# Editing a minibinder against a bacterial VOC family protein

The target was a bacterial VOC family protein: MLEHVSLRCSDVAASRKFYEKALAPLGYRVTQDYPEAVGFMEGGHTSFWVSKGDVGTPTHIAFLAKDRKAVDAFHRAALEAGGKDHGAPGLRDYSPTYYAAFVLDPDGHNMEAVTFVRGSAPRKKTAAKKTAAKKAGARKARASKARPKAKRAAKRA

The starting design was a 63-residue minibinder: QNYILKEKVYESKNVTVDAALSKNGRATFIINKGGTQIIIVGVATKEEFKEYAEELRKIAESQ

In silico complex, binder last:
């Protein structure tokens, strides 16, 4: 069983900047910073490394996220950090609960955030919920800014 | 490497899923399918680990 996961990169400084921002919503922080390698920590010990070397064939790594909001935040942060969109946040056909997003890092590595945690659908009853107006929800372009209300319209009345 | 839980979650001719949870809450899932390996890592409680392992088992069985 692996004690940590590592990637090779062509430019450690560029990768450090990317991952520092992209993985922050998942609780990762830089904890070790060397000229040729950077280590990131979640949960009390370093578990992800990026090291200078031959990139070779792009790799695919998935990171657990606490919930769907963290997956959404990962995707937005990774794009803001210069990553390339490789799959917007959403349910995947693998199962009713597999919710994931994908972004390519500076070297073309496919980075995924995934959660199996459903939105807390039933317990609190939808009664308590209306997180209205969160702006960030993915830059759906003008949809949310130009016509913010269309969404709840429709309800058959 | 003091694991709290370690198990072969699923195994068939074409798909295997292995999972481990360490004392400090680090979860690792390794899925091998058709020569491709997918590694999922992160922090999880014991309850979350069990739930995630079960979800991956279901996905693997639906292959």
């Amino acid at each position: 069983m692996l004690e940590h996961v590592s990637l090779r990169c062509s430019d450690v400084a560029a990768s450090r900047k990317f991952y520092e921002k992209a993985l922050a919503p998942l609780g990762y922080r830089v904890t070790q910073d060397y000229p040729e390698a950077v280590g990131f920590m979640e949960g009390g010990h370093t578990s992800f490394w990026v090291s200078k070397g031959d990139v070779g064939t792009p790799t695919h790594i998935a990171f657990l996220a606490k919930d769907r909001k963290a997956v959404d935040a990962f995707h937005r942060a990774a794009l803001e950090a210069g990553g390339k969109d490789h799959g917007a946040p959403g349910l995947r056909d693998y199962s009713p609960t597999y919710y994931a997003a994908f972004v390519l890092d500076p070297d073309g590595h496919n980075m995924e955030a995934v959660t199996f945690v459903r939105g807390s659908a039933p317990r609190k009853k939808t009664a308590a919920k209306k997180t209205a107006a969160k702006k960030a929800g993915a830059r759906k372009a003008r949809a949310s800014k130009a016509r913010p209300k269309a969404k709840r319209a429709a309800k058959r009345a | 490497q003091n694991y709290i839980l370690k198990e072969k979650v699923y195994e068939s001719k074409n798909v295997t899923v292995d999972a481990a949870l360490s004392k400090n809450g680090r979860a690792t899932f390794i899925i091998n399918k058709g020569g491709t390996q997918i590694i999922i890592v992160g922090v999880a409680t014991k309850e979350e680990f069990k739930e995630y392992a079960e979800e991956l088992r279901k996905i693997a069985e639906s292959q």

All structures and outcomes here were computed, not measured, with each effect judged by comparing predicted interfaces.

## E55F

E55F was expected to hurt badly. In the binder's helix, E55 had hydrogen-bonded to target T97 and rested against target F116. Phenylalanine adds bulk and cannot make that bond, which may be why this candidate could not be placed reliably.

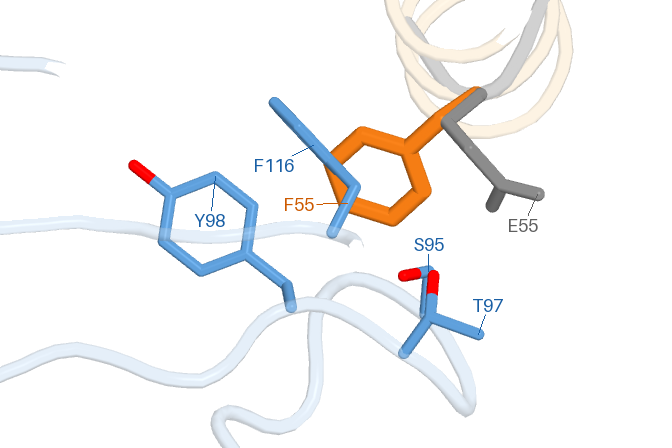
E55F overlaid on the earlier pose near target S95, T97, Y98 and F116, with the old side chain gray, the new one orange and target residues blue. The close-ups each come from a single predicted structure, whose polar contacts are dashed; only those that persist from model to model count as bonds in the text.

## F29R

With F29R, predicted affinity was much lower, and the binding mode became uncertain. Binder F29, on strand 3, had only grazed target L64, so lost contact explains little. Replacing an aromatic ring with a charged group may have disturbed the binder's own packing.

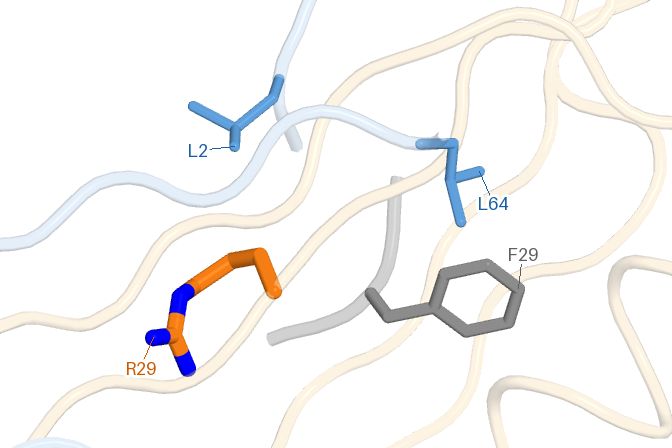
F29R with target L2 and L64.

## F29Q and L56A

F29Q with L56A was strongly disfavored by the calculation. The pair made binder position 29 polar and shortened the helix side chain that had lain against target F116. No dependable complex emerged, and either loss of nonpolar surface could have been responsible.

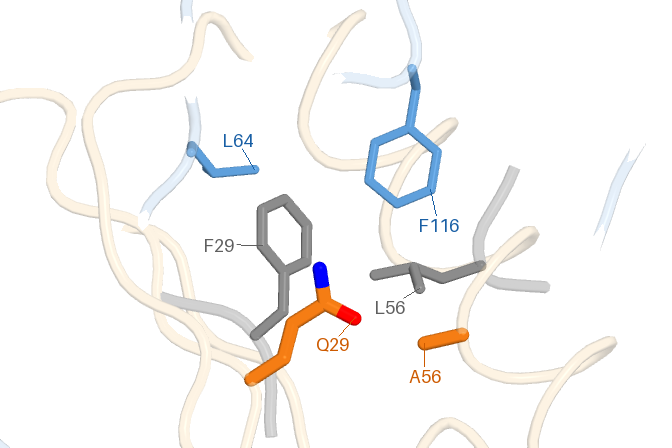
L56A and F29Q with target L64 and F116.

## A27G and L56K

The candidate carrying A27G and L56K was far inferior by the score and had no trustworthy pose. Binder A27 had brushed target L64 from strand 3, where glycine could loosen the sheet. Lysine put a positive charge where leucine had met target F116. Their effects could not be separated.

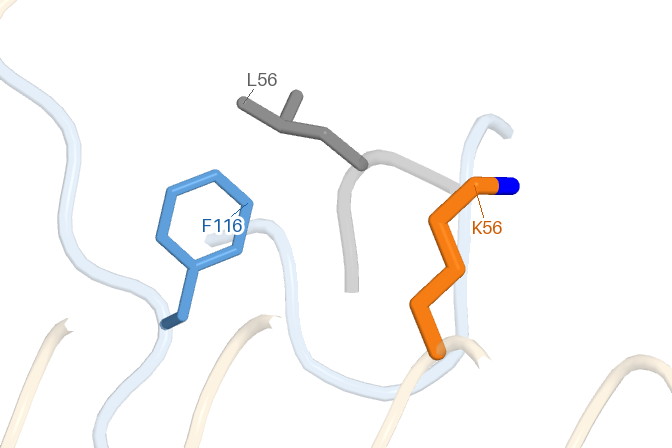
L56K overlaid on the earlier pose beside target F116.

## V43L

V43L was expected to enhance affinity, and it became the best design so far. On binder strand 4, valine had packed against target E42 and made a backbone hydrogen bond to it. Leucine kept the packing, although the bond was not seen in this model. Its longer reach may fit better, but the contacts alone did not explain the gain.

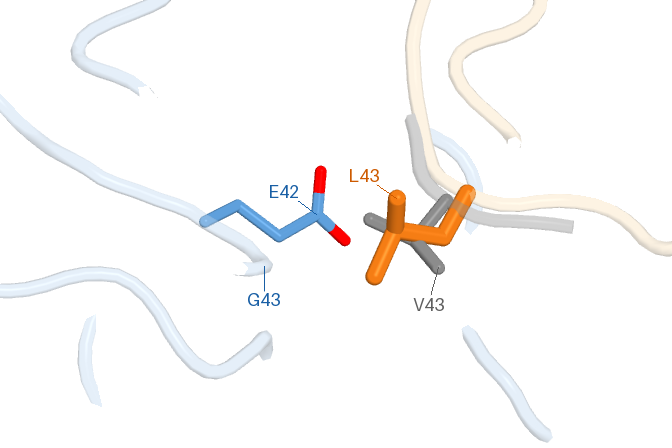
V43L with target E42 and G43.

## E55Q

E55Q, made on the V43L design, was expected to reduce affinity sharply, and no convincing pose was found. Glutamine is close to glutamate in size and can still hydrogen-bond, but it is neutral. This suggested that the binder's contact with target T97 depended on the carboxylate itself.

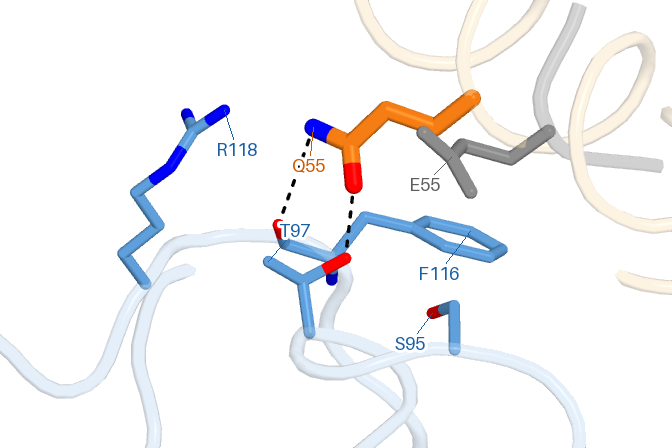
E55Q with target S95, T97, F116 and R118.

## E55R

The calculation heavily disfavored E55R, which also left the complex poorly defined. Arginine reverses the charge and donates hydrogen bonds where glutamate accepts them. With aromatic, neutral and positive replacements all faring poorly, the site by target T97 and F116 appeared to prefer an acid.

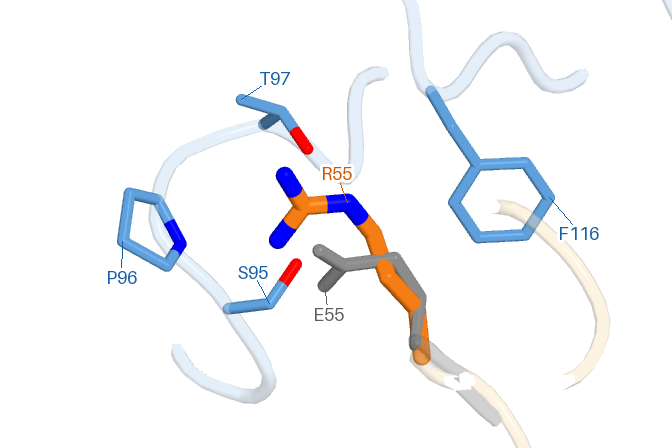
E55R with target S95, P96, T97 and F116.

## N24T and G42Y

Together, N24T and G42Y gave far lower predicted affinity and no reliable placement. Binder N24, in a loop, had hydrogen-bonded to and packed against target H45. Binder G42, on strand 4, had lightly touched target Y28, E42 and L64. Threonine may have lost the bond, or tyrosine may have crowded the space glycine left open.

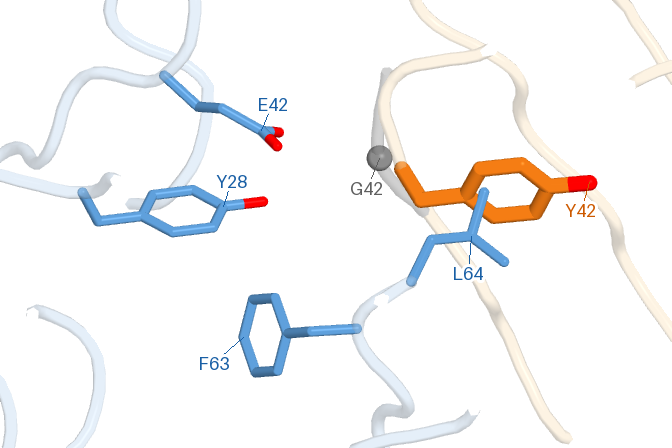
G42Y overlaid on the earlier pose among target Y28, E42, F63 and L64.

## I38V and L56E

I38V with L56E was superior by the score, and both joined V43L in the best design so far. On binder strand 4, I38 had hardly reached target H60, whereas the smaller valine packed against target H60, R156 and A157. Binder E56 kept leucine's contact with target F116 and added a salt bridge to R156. Glutamate plausibly suits this spot because its methylenes can lie on the ring while its tip pairs with arginine, though neither edit could take sole credit.

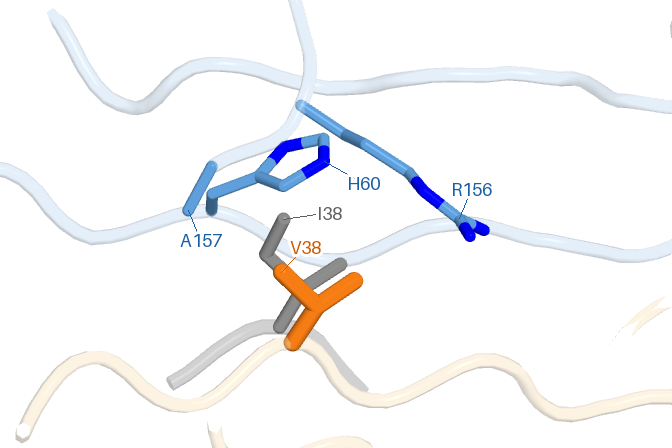
I38V with target H60, R156 and A157.

## D18E and A20E

D18E plus A20E was expected to hurt severely, with the binder's position left unresolved. On binder strand 2, D18 had skimmed target M1 and A20 had packed against it. The first edit only lengthened an acid, while the second put a charge against methionine. That made A20E the likelier cause, although it was not tested alone.

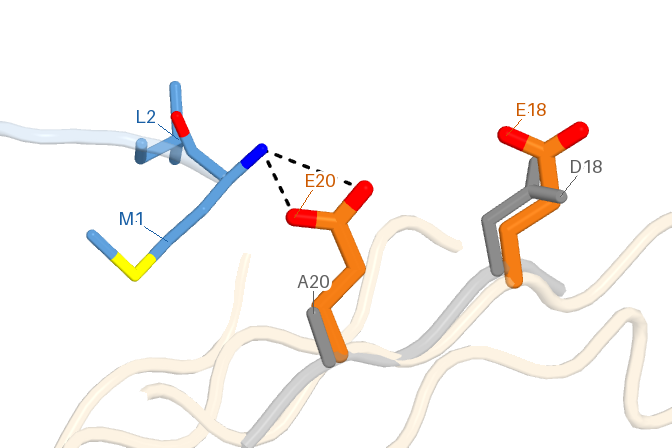
A20E and D18E with target M1 and L2.

## L43S

Predicted affinity fell steeply with L43S. In the best design so far, binder L43 packed against target E42 and G43 and showed the backbone hydrogen bond to E42. Serine made a hydrogen bond to E42 but lost the packing. As with the move from valine to leucine, nonpolar bulk seemed to be what counted here.

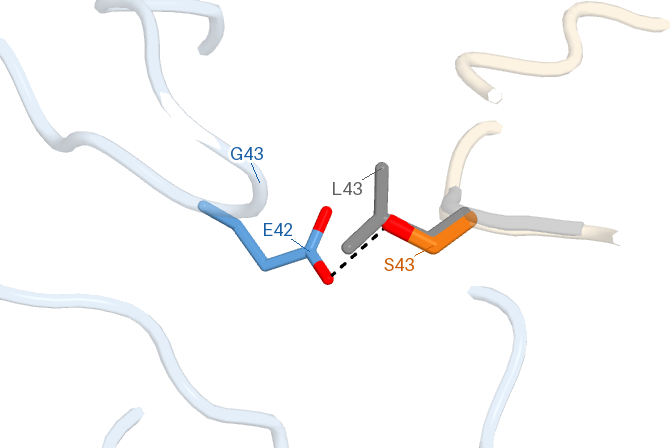
L43S with target E42 and G43.

## D18N and A20F

D18N with A20F left predicted affinity about the same and was not kept. Binder N18 made no lasting target contact, and F20 packed on target L2 where alanine had met M1. Binder T28 and I30 also lost target M1, and binder I39 lost target L2. The ring seemed to trade one set of nonpolar contacts for another.

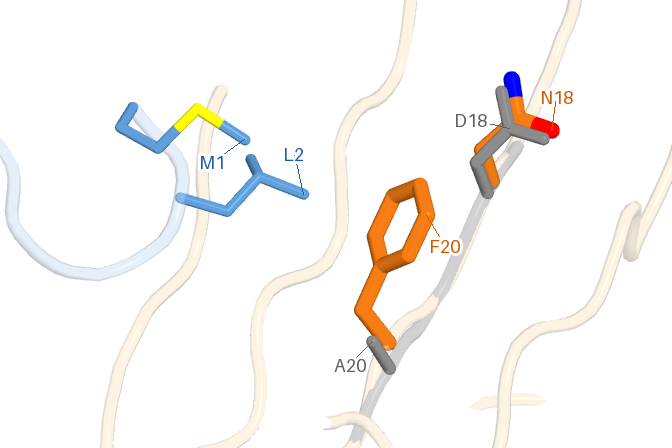
A20F and D18N with target M1 and L2.

## V15A and E56L

The combination of V15A and E56L was disfavored by the calculation. Binder position 15, on strand 2, had no persistent target contact either way. Leucine at 56 still lay against target F116 but gave up the salt bridge to R156. Binder R26 also lost its bond to the backbone of target E3, and binder I39 came off target L2. The missing charge pair was a plausible cause, though V15A might have affected the fold.

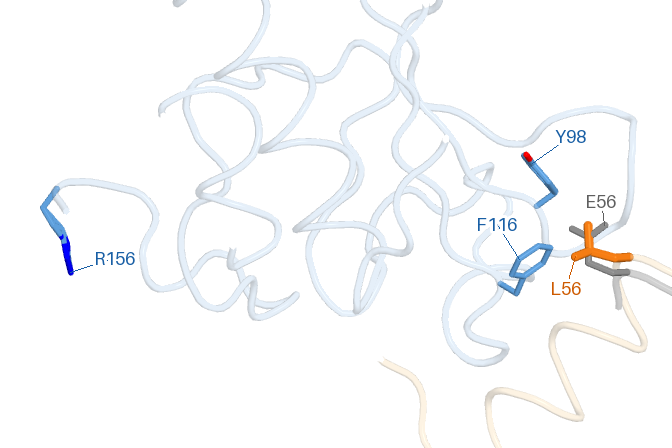
E56L with target Y98, F116 and R156.

## Y3A and I39L

Y3A with I39L was much inferior by the score. Binder Y3, in a loop, had packed on target M1, a contact alanine lost. Binder L39 kept the backbone bond to target A62 but packed on target V5 instead of L2.

The pose shifted, bringing binder Y10, V15 and I31 onto target S95, Y94 and Y98, respectively. Meanwhile, binder A20 left target M1 and binder N24 left target H45. The new contacts apparently did not make up for the old ones.

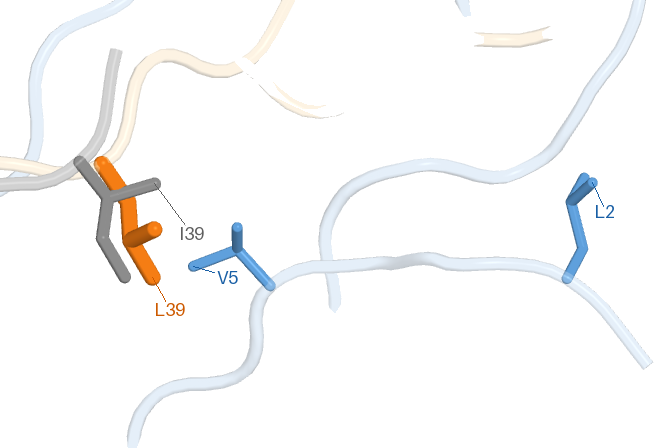
I39L with target L2 and V5.

## V41Y

V41Y was expected to reduce affinity greatly. Binder V41 had paired with the backbone of target A62 and L64 and packed on F63. Tyrosine kept the pairing, hydrogen-bonded to the backbone of target E3 and S47, and packed on H4, V5 and S47. However, it lost F63, and binder R26 no longer rested on target S47. A compact side chain may simply fit better, whatever extra contacts a large one reaches.

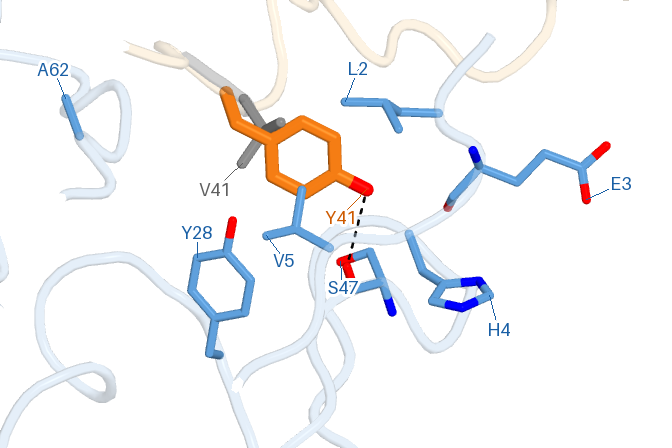
V41Y with target L2, E3, H4, V5, Y28, S47 and A62.

## A19M

For A19M, predicted affinity was far lower and no credible pose emerged. Binder A19, on strand 2, had made only glancing contact with target M1, which did not account for so large an effect. Methionine may have been too big for the binder's own packing.

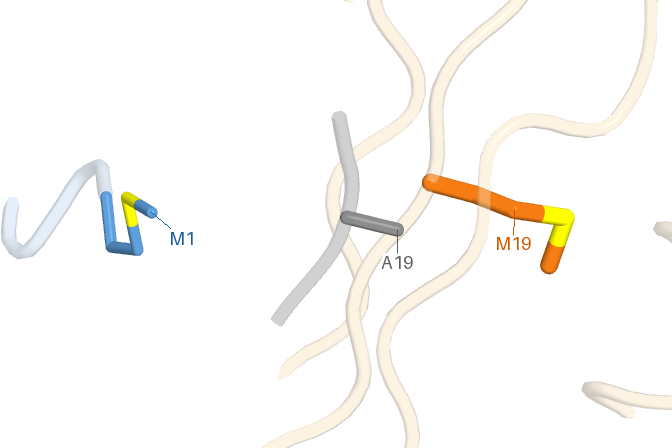
A19M with target M1.

## L43V and E56L

L43V and E56L, which restored two starting residues, were expected to hurt considerably. Binder V43 still packed on target E42 but lost G43 and the backbone bond. Binder L56 kept target F116 without the salt bridge, and binder V38 lost its packing on target R156. I38V evidently could not sustain the predicted gains by itself.

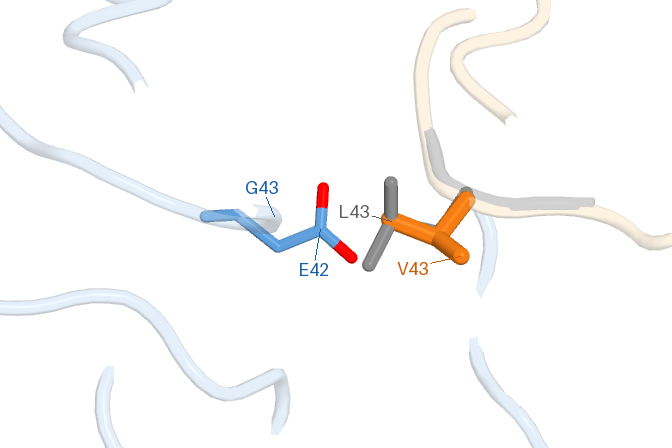
L43V with target E42 and G43.

## K33W

The calculation strongly disfavored K33W and gave no dependable complex. Binder K33, on strand 3, had only just reached target A157. A bulky indole may have crowded the target's C-terminus, but that faint contact offered little explanation.

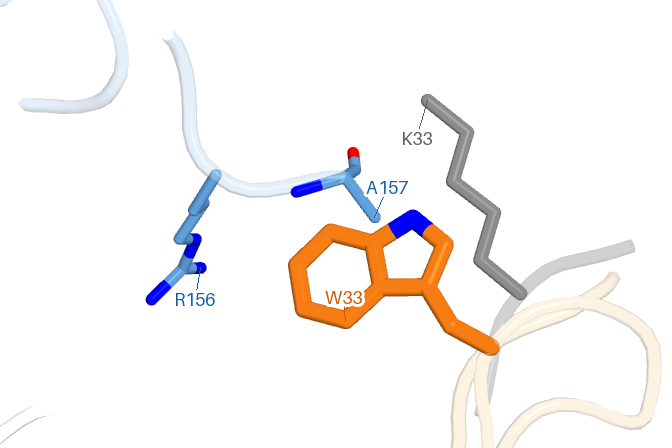
K33W overlaid on the earlier pose near target R156 and A157.

## A27I and E56T

A27I with E56T was far inferior by the score, and its placement was uncertain. Isoleucine added bulk at a binder position that had scarcely met target L64. Threonine, short and neutral, could not replace the salt bridge to target R156 and might reach F116 less well. Either edit could have contributed.

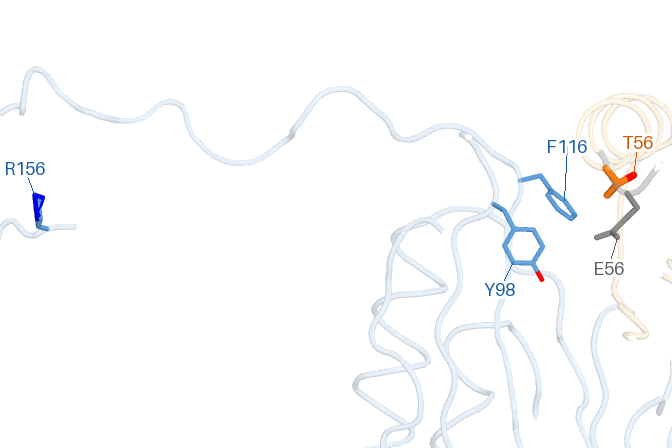
E56T with target Y98, F116 and R156.

## The final design

The best design overall carried I38V, V43L and L56E. It was far superior to the start by the score, and its interface was predicted with confidence.

Its sequence was: QNYILKEKVYESKNVTVDAALSKNGRATFIINKGGTQVIIVGLATKEEFKEYAEEERKIAESQ

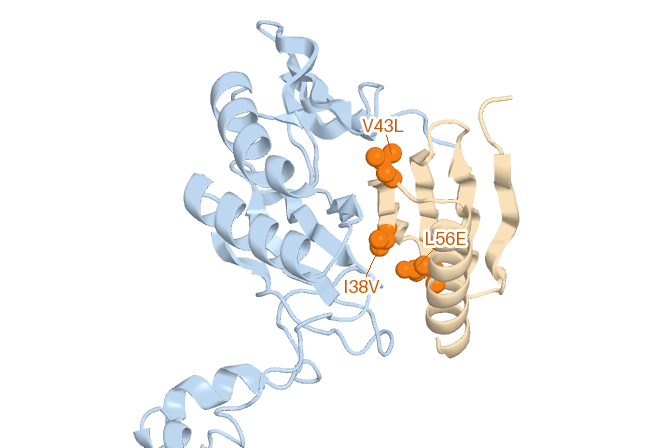
The final complex, with the target pale blue, the binder pale orange and the side chains that differ from the start shown as orange spheres.

## What this target wants from a binder

The predictions favored an interface built on strand pairing, with binder I39 and V41 bonded to the backbone of target A62 and L64, and binder I40 packed on both. Along that strand, they preferred compact valine over tyrosine at 41, against target F63, and leucine over serine or valine at 43, against target E42 and G43. Binder V38, by target H60, R156 and A157, was favored only in company with E56.

On the binder's helix, the calculation favored two glutamates resting on target F116. E55 hydrogen-bonded to target S95 and T97, and E56 paired with target R156. That salt bridge deserves some caution, since R156 lies in a lysine-rich tail that may be flexible. Binder Y52 and I59 added nonpolar packing, Y52 on target L64 and F116, and I59 on target Y94, S95 and Y98.

Elsewhere, the preferred model kept binder N24 on target H45, binder R26 bonded to the backbone of target L2 and E3, and binder Y3, A20, T28 and I30 around target M1.

The predictions argued against replacing binder E55, putting arginine at 29, or adding bulk at 19, 33 or 41, even where the original residue hardly touched the target. With less certainty, because the edits came in pairs, they also disfavored an acid at 20, tyrosine at 42, replacing A27, and a short or positive side chain at 56.